The target was the ribonuclease VapC: MPAFLLDTNVLSEIRKGPSRAQPEVWQWWLAMKDQPLFLSVMTLGEIRKGIDRIASRDQPQALLLERWLEEVKESFKAQLIDITPAIAERWGRLQAIRVLPEVDALLASTALHHDLTLVTRNEVDFDGLGVRVLNPFLKG

The starting nanobody, numbered sequentially rather than by an antibody scheme, was: QVQLVESGGGLVQAGGSLRLSCAASGSDISFYNVGWYRQAPGKQRELVAAIDPDGDINYADSVKGRFTLSRDNAKNTVYLQMNSLKPEDTAVYYCNVFFIRDYWGQGTQVTVSS

Folding the sequences together gives this model.
């Protein structure tokens, strides 16, 4: 059974729903939402960062995102993957041979460690790392 | 936990109208994507209409101009007004609330006779 690690951009697009999400991403989501889907704990951190950056400027939107974050945590529960020592060491090895933004490298390391397909709009950034990637933003 | 109760289904002649209601409890639906799906025997469940938290509404092409989705946040209820019904609209209609996890009602049968 295929298993996927979603990045923050993919998860954020899915949040927009059938009315606002890019049709290809929404169709992918409908086909895959009952499959094994995983998140890194770093995705929770990225969402929290986004919320706190807008909290003083757009409190209604920050409140919406707070409730979304709680639903993400509830829905993924055991499918939230920690940064374990094994993943951290893989991250160190990867960063020694390829310079990536730190969260991207953690996502790639998580996907490699657990043999997951990384779902991202930035598939080219991961070329040559041995991680399988899928970009649902591409038109079909 | 969000709980959804659909009502308003039934038997109607072609060209007629029905209004479906979906009353939600356990959470404020104004924070969610909310909508209606339908499933005819032997077919996949398909989107009929959905509204997002910003109030943007999406309709399936097969129902545009005939169906109208509305939301009453004070009553925590979403409605589907179905006009000019056709036999192909016959299906079980399900209310859906989506944020990350889907919450579904039990479904209400709509049958359109010719």
């Amino acid at each position: 059974m295929p298993a996927f690690l979603l990045d923050t951009n993919v998860l954020s697009e899915i949040r927009k729903g059938p009315s606002r999400a890019q049709p290809e991403v929404w169709q992918w989501w409908l086909a895959m939402k009952d499959q094994p889907l995983f998140l890194s704990v770093m995705t929770l951190g990225e969402i929290r960062k986004g919320i706190d950056r807008i909290a003083s400027r757009d409190q209604p939107q920050a409140l919406l995102l707070e409730r979304w974050l709680e639903e993400v945590k509830e829905s993924f529960k055991a499918q939230l993957i920690d940064i374990t020592p094994a993943i951290a060491e893989r991250w160190g090895r990867l960063q020694a041979i390829r310079v990536l933004p730190e969260v991207d490298a953690l996502l790639a390391s998580t996907a490699l460690h657990h043999d997951l397909t990384l779902v991202t709009r930035n598939e080219v950034d991961f070329d040559g790392l041995g991680v399988r990637v899928l970009n649902p933003f591409l038109k079909g | 936990q969000v709980q959804l109760v659909e009502s308003g289904g039934g038997l109607v002649q072609a060209g007629g109208s029905l209004r479906l209601s979906c009353a939600a409890s356990g959470s404020d639906i104004s924070f969610y994507n909310v909508g209606w799906y339908r499933q005819a025997p032997g077919k996949q469940r398909e989107l009929v209409a959905a509204i997002d938290p910003d109030g943007d509404i999406n309709y399936a092409d097969s129902v545009k101009g005939r169906f109208t989705l509305s939301r009453d946040n004070a009553k925590n209820t979403v409605y589907l007004q179905m006009n000019s019904l056709k036999p192909e609209d016959t299906a079980v209609y399900y209310c859906n609330v989506f944020f990350i996890r889907d919450y579904w009602g039990q479904g209400t049968q709509v049958t359109v006779s010719s």

The structures and binding effects described here may look reasonable, but all were computed and none was measured.

## Mutant 1: N33I

The swap N33I, in CDR1, was predicted to diminish binding relative to the starting design. The binder's Asn33 had hydrogen-bonded to the backbone of target Arg15 and rested against target Pro18. An isoleucine side chain cannot make that bond, which may explain the loss, although the mutant could not be placed reliably on the target. The starting design remained the incumbent, the best design so far.

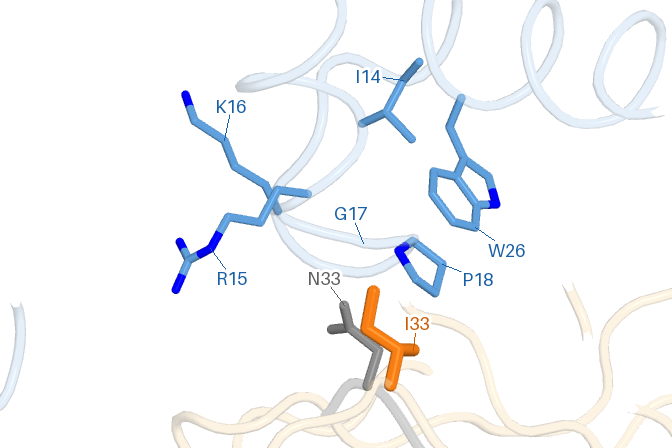
N33I is shown with the old side chain in gray, the new one in orange, and target residues including Arg15 and Pro18 in blue. Only one of the repeated predictions is pictured each time, with dashes for its possible hydrogen bonds; only those that persist from model to model count as bonds in the text.

## Mutant 2: I100F

In CDR3, I100F was expected to hurt binding and was dropped. The binder's Ile100 had nestled against Glu71, Val72, Ser75 and Phe76 on a target helix. No dependable complex emerged for the mutant. Since phenylalanine is also hydrophobic, the likely trouble was shape: a broad, rigid ring may not fit where a compact branched chain did.

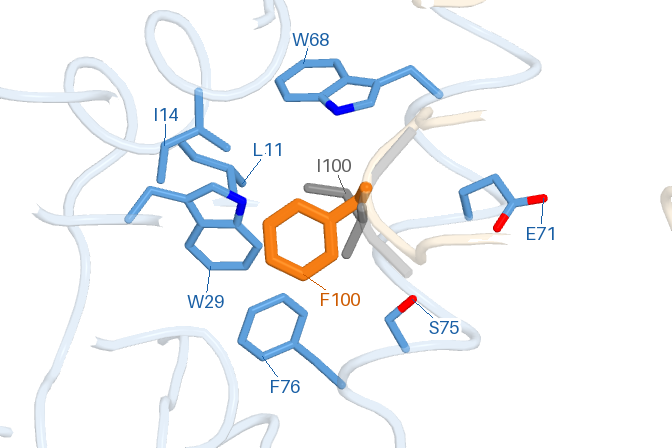
I100F appears among target residues including Leu11, Trp68, Glu71, Ser75 and Phe76.

## Mutant 3: P53D/R101S

The pair P53D/R101S, spanning CDR2 and CDR3, was predicted to diminish binding, so the incumbent stood. The binder's Pro53 had lain against target Leu64, while its Arg101 only grazed target Glu71, Glu74 and Ser75. Aspartate would put a charge beside a greasy side chain, and serine would remove a positive charge near two acidic ones. Either could have been costly, but the swaps came together and the mutant's placement was uncertain.

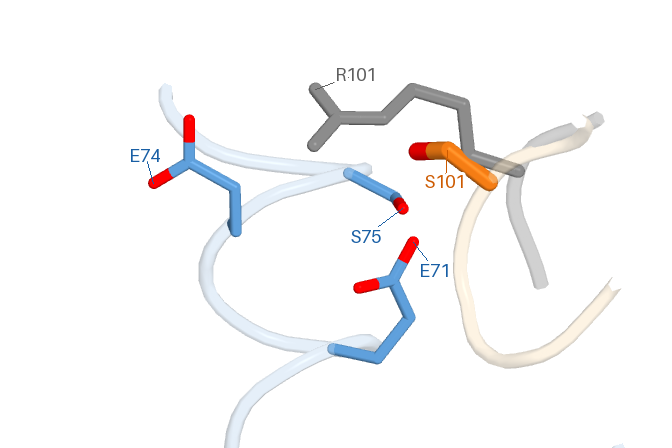
R101S is shown near target Glu71, Glu74 and Ser75, with the mutant overlaid on the earlier design's pose.

## Mutant 4: Y32R/F99Q

Y32R/F99Q was predicted to boost binding and became the incumbent. In CDR1, Tyr32 had scarcely reached target Glu71, whereas Arg32 formed a salt bridge with it. In CDR3, Phe99 had leaned on target Arg67, Trp68 and Glu71, and Gln99 kept the contacts with Trp68 and Glu71. The new charge pair is a tempting explanation, but this mutant could not separate the two swaps.

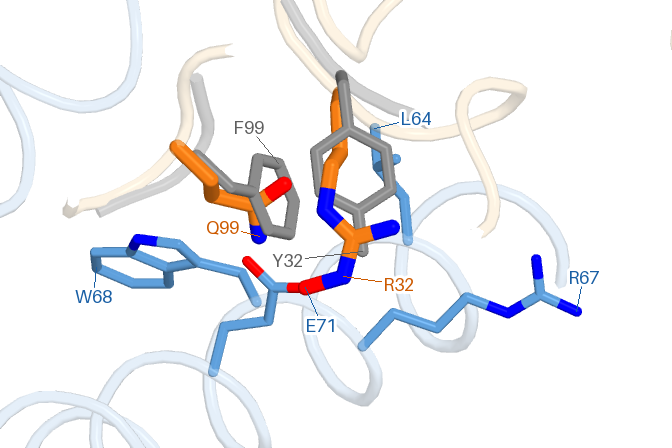
Y32R and F99Q are drawn with target Leu64, Arg67, Trp68 and Glu71.

## Mutant 5: I100E

The CDR3 swap I100E was expected to hurt binding severely and was discarded. In the incumbent, Ile100 sat against target Val72 and Ser75; with glutamate there, no trustworthy arrangement was found. Burying a carboxylate means stripping away its water, and the nearby target Glu71 would probably repel it too. Together with I100F, this suggested a site suited to a nonpolar side chain of moderate size.

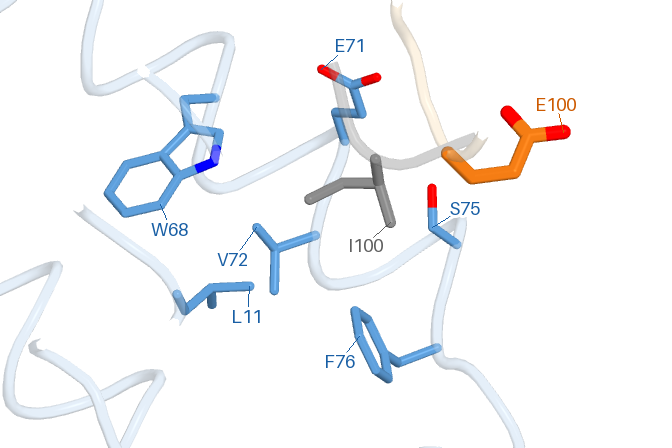
The view of I100E includes target Leu11, Trp68, Glu71, Val72, Ser75 and Phe76.

## Mutant 6: S30K

Predicted binding diminished with S30K, in CDR1, and the swap was not kept. The binder's Ser30 had made no lasting contact with the target, and the lysine mutant could not be positioned with confidence. The contacts did not explain this result.

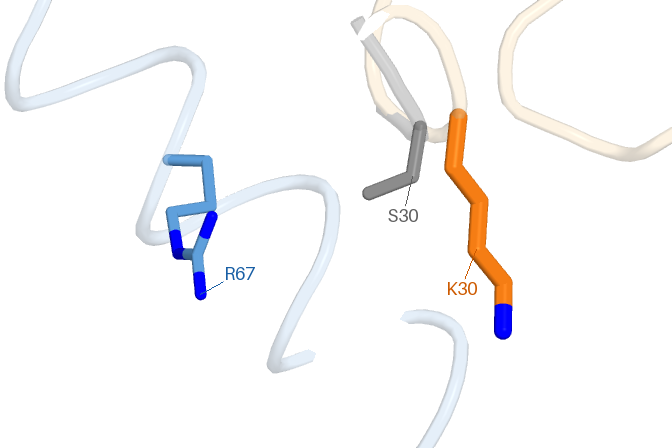
S30K is shown alongside target Arg67.

## Mutant 7: D52V

D52V, in CDR2, was expected to hurt binding, leaving the incumbent in place. The binder's Asp52 had pressed against target Arg20 and formed a salt bridge with it. The valine mutant gave no reliable complex to inspect. One reading is that a wholly nonpolar side chain suited this polar target loop poorly, since valine offers neither a charge nor a hydrogen-bonding group.

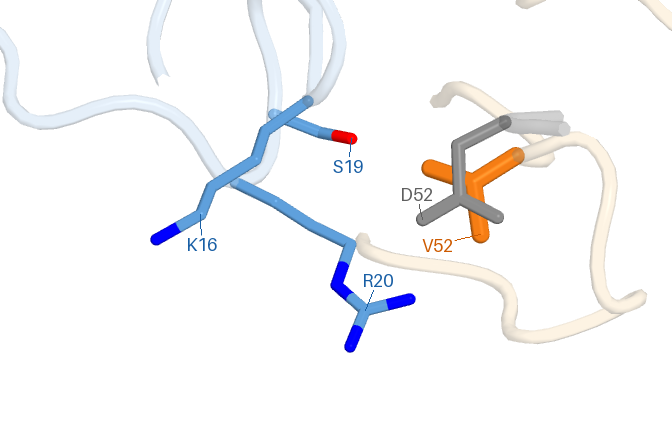
D52V appears with target Lys16, Ser19 and Arg20.

## Mutant 8: N33Y/D102Q

Combining swaps in CDR1 and CDR3, N33Y/D102Q was predicted to diminish binding and was set aside. The binder's Asn33 had supplied the hydrogen bond to the backbone of target Arg15, and its Asp102 had paired with target Lys33. Tyrosine is probably too long to reproduce the first interaction, and neutral glutamine cannot form a salt bridge. The mutant's placement was unresolved and the blame could not be divided, though the result agreed with N33I in pointing to asparagine at position 33.

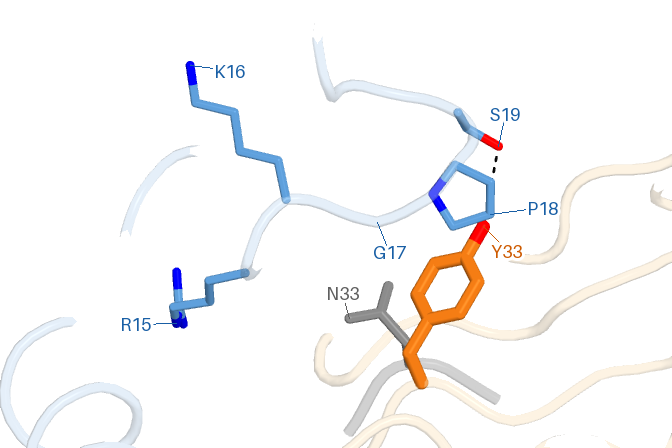
N33Y is drawn beside the target stretch from Arg15 to Ser19.

## Mutant 9: D54N

The CDR2 swap D54N was expected to help binding, and it joined Y32R/F99Q in the incumbent. The binder's Asp54 had formed salt bridges with target Arg15 and Arg20. Asn54 gave these up and hydrogen-bonded to target Gln61, while in CDR3 Ile100 gained a backbone hydrogen bond to target Glu71. Exposed salt bridges are often worth less than they appear because water competes for both partners, so the new bonds may have outweighed them.

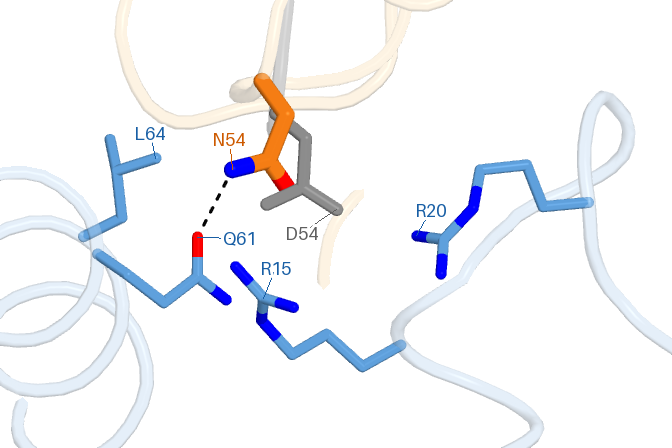
D54N is shown with target Arg15, Arg20, Gln61 and Leu64.

## Mutant 10: R101I

R101I, in CDR3, was predicted to diminish binding and was not carried forward. The binder's Arg101 had only brushed target Glu71 and Ser75, and Ile101 brushed Ser75 alone. The larger changes were next door: binder Phe98 lost its contact with target Gln99's partner site aside, Gly17, and both Gln99 and the Ile100 backbone lost their hydrogen bonds to target Glu71. Arginine may therefore have helped to position the loop despite touching little itself.

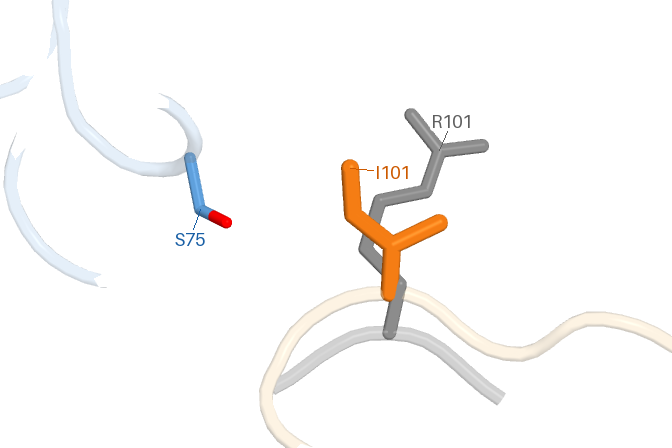
R101I appears next to target Ser75.

## Mutant 11: Q99F

Restoring the original CDR3 residue with Q99F left predicted binding essentially unchanged, and the incumbent kept Gln99. Both side chains lay against target Trp68 and Glu71. Phenylalanine lacked glutamine's hydrogen bond to Glu71, and the bonds from binder Asn54 to target Gln61 and from the binder's Ile100 backbone to Glu71 also disappeared. The contacts did not show what offset these losses. The tie hinted that Arg32 had mattered more in mutant 4, although the background had since changed.

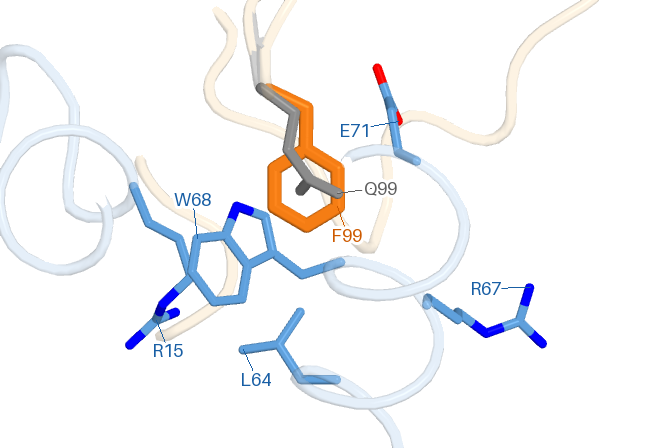
Q99F is drawn among target Arg15, Leu64, Arg67, Trp68 and Glu71.

## Mutant 12: N54E

A boost in binding was predicted for N54E, which entered the incumbent. In CDR2, Asn54 had hydrogen-bonded to target Gln61. Glu54 kept that bond, recovered the salt bridges to target Arg15 and Arg20, and settled against target Gln61 and Leu64. Glutamate carries aspartate's charge on a chain one methylene longer, and that reach apparently let it combine interactions that the two shorter residues had made separately.

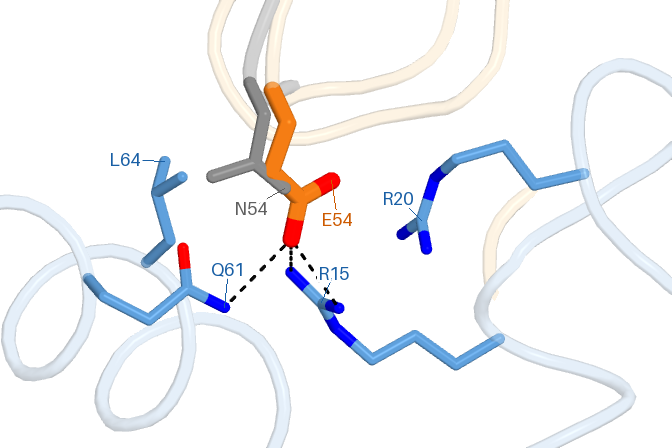
The view of N54E includes target Arg15, Arg20, Gln61 and Leu64.

## Mutant 13: I57L

I57L, in CDR2, was expected neither to help nor to hurt appreciably, so the incumbent retained Ile57. Neither side chain held a steady contact with the target. A neutral result was unsurprising for an exchange between similar residues at an unengaged position.

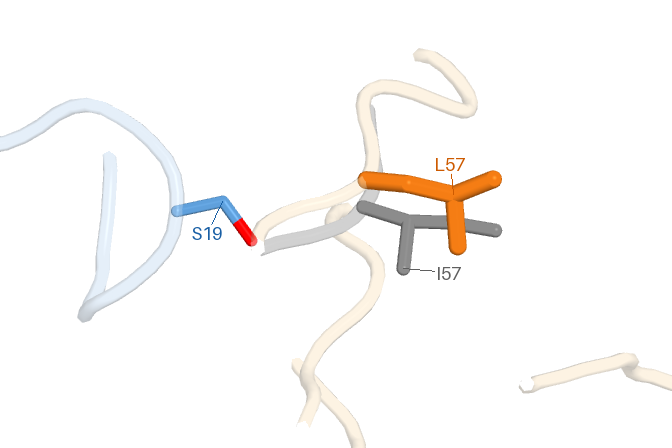
I57L is shown with target Ser19.

## Mutant 14: R32Y/D52T

R32Y/D52T was predicted to boost binding, and both swaps were carried forward. In CDR1, the salt bridge from Arg32 to target Glu71 gave way to a glancing touch from tyrosine. In CDR2, the bridge from Asp52 to target Arg20 was replaced by faint contacts between Thr52 and target Lys16, Ser19 and Arg20. Meanwhile, the binder's framework residue Leu47 came to rest on target Ser19.

These contacts explained the gain only partly at best. The binder may have settled differently against the target loop, with threonine providing a hydroxyl that the similarly shaped valine had lacked. In any case, lost charge alone now looked like an incomplete explanation for D52V.

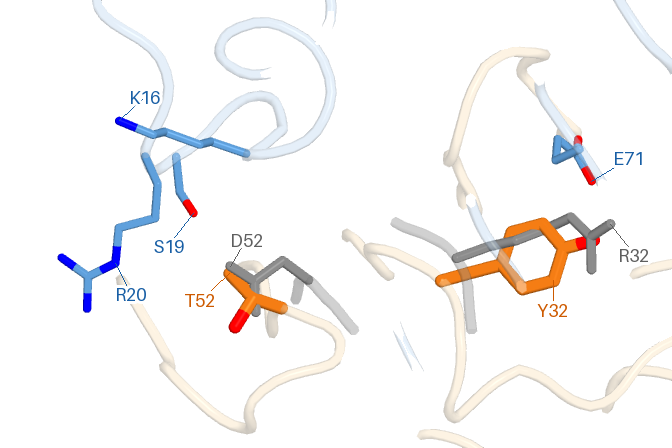
R32Y and D52T appear with target Lys16, Ser19, Arg20 and Glu71.

## Mutant 15: Q99M/Y103R

The CDR3 pair Q99M/Y103R was expected to help binding and became the incumbent. The binder's Met99 lay against target Trp68 and Glu71, as Gln99 had. Its Tyr103 had been only marginally in touch with Glu71, and Arg103 made no persistent contact. Flexible, nonpolar methionine often fits well against a tryptophan ring, while arginine might have added a distant attraction to the helix's acidic residues. Neither swap was tried alone, so neither could take the credit.

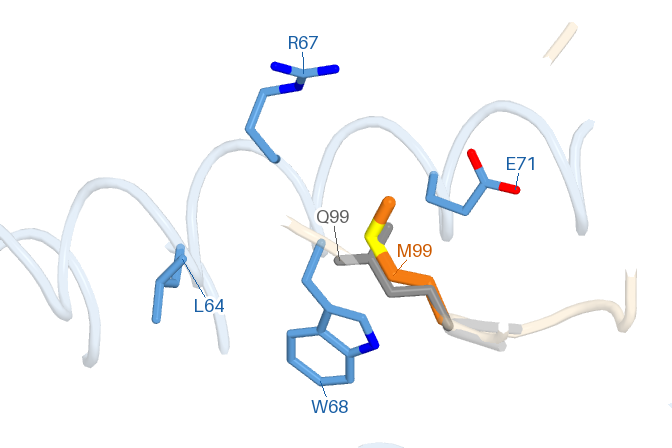
Q99M is drawn with target Leu64, Arg67, Trp68 and Glu71.

## Mutant 16: T52D/F98Y

T52D/F98Y was predicted to diminish binding, and the incumbent held. In CDR2, Asp52 replaced threonine's faint contacts with a hydrogen bond to target Ser19, plus packing and a salt bridge with target Arg20. In CDR3, Phe98 had fitted against target Ile14, Gly17, Trp26 and Trp29. Tyr98 kept all but the Ile14 packing and hydrogen-bonded to Trp29 and the Ile14 backbone. Elsewhere, binder Glu54 regained a salt bridge to Arg20, and binder Asn58 bonded to the backbone of target Pro18.

A richer set of polar contacts thus did not mean stronger predicted binding. Burying tyrosine's hydroxyl in a largely hydrophobic site may have cost more than its bonds repaid, or aspartate may have undone a benefit of threonine.

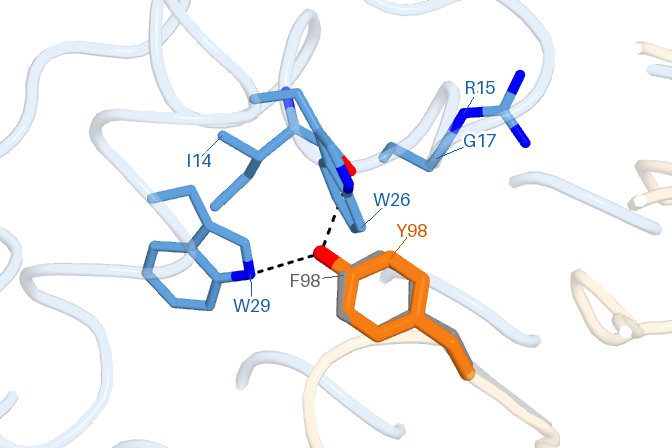
F98Y is shown among target Ile14, Arg15, Gly17, Trp26 and Trp29.

## The final design and what the predictions favor

Mutant 15 was the best design overall and was predicted to bind far better than the start. It carried D52T/D54E/F99M/Y103R, with position 32 back at its original tyrosine.

Its sequence was: QVQLVESGGGLVQAGGSLRLSCAASGSDISFYNVGWYRQAPGKQRELVAAITPEGDINYADSVKGRFTLSRDNAKNTVYLQMNSLKPEDTAVYYCNVFMIRDRWGQGTQVTVSS

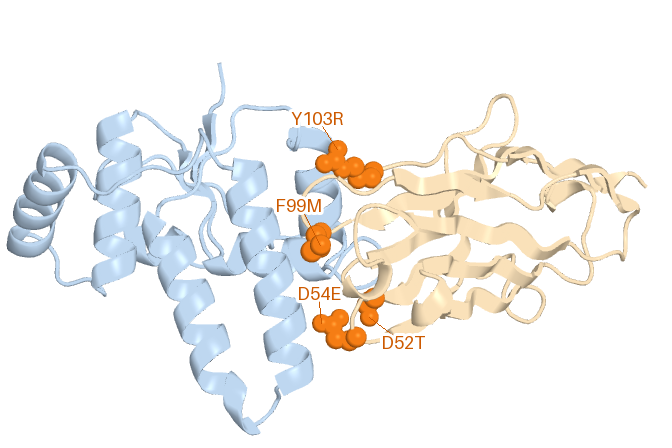
The whole final complex is shown with the target in pale blue, the binder in pale orange, and side chains that differ from the start as orange spheres.

Against this target, the predictions favor a hydrophobic run in CDR3. In the final model, binder Phe98 met target Ile14, Gly17, Trp26 and Trp29, Met99 lay on target Trp68 and Glu71, and Ile100 fitted among target Leu11, Glu71, Val72, Ser75 and Phe76. Position 99 accepted several side chains able to lie against the tryptophan, whereas position 100 preferred isoleucine to both alternatives. The binder's Phe31 and Pro53 added nonpolar contact with target Leu64.

Around that core, the predictions favor polar residues of suitable reach: Asn33 to bond to the backbone of target Arg15, and Glu54 to engage both target Arg15 and Gln61. The best design also had small, polar threonine at binder position 52 and kept Arg101, which seemed to support its CDR3 neighbours.

Above all, the predictions argue against a negative charge at binder position 100. They also disfavor phenylalanine there, isoleucine at 33 or 101, valine at 52, lysine at 30 and, less certainly, tyrosine at 98. Salt bridges were a poor guide by themselves, since some mutants gave them up and still gained in predicted binding.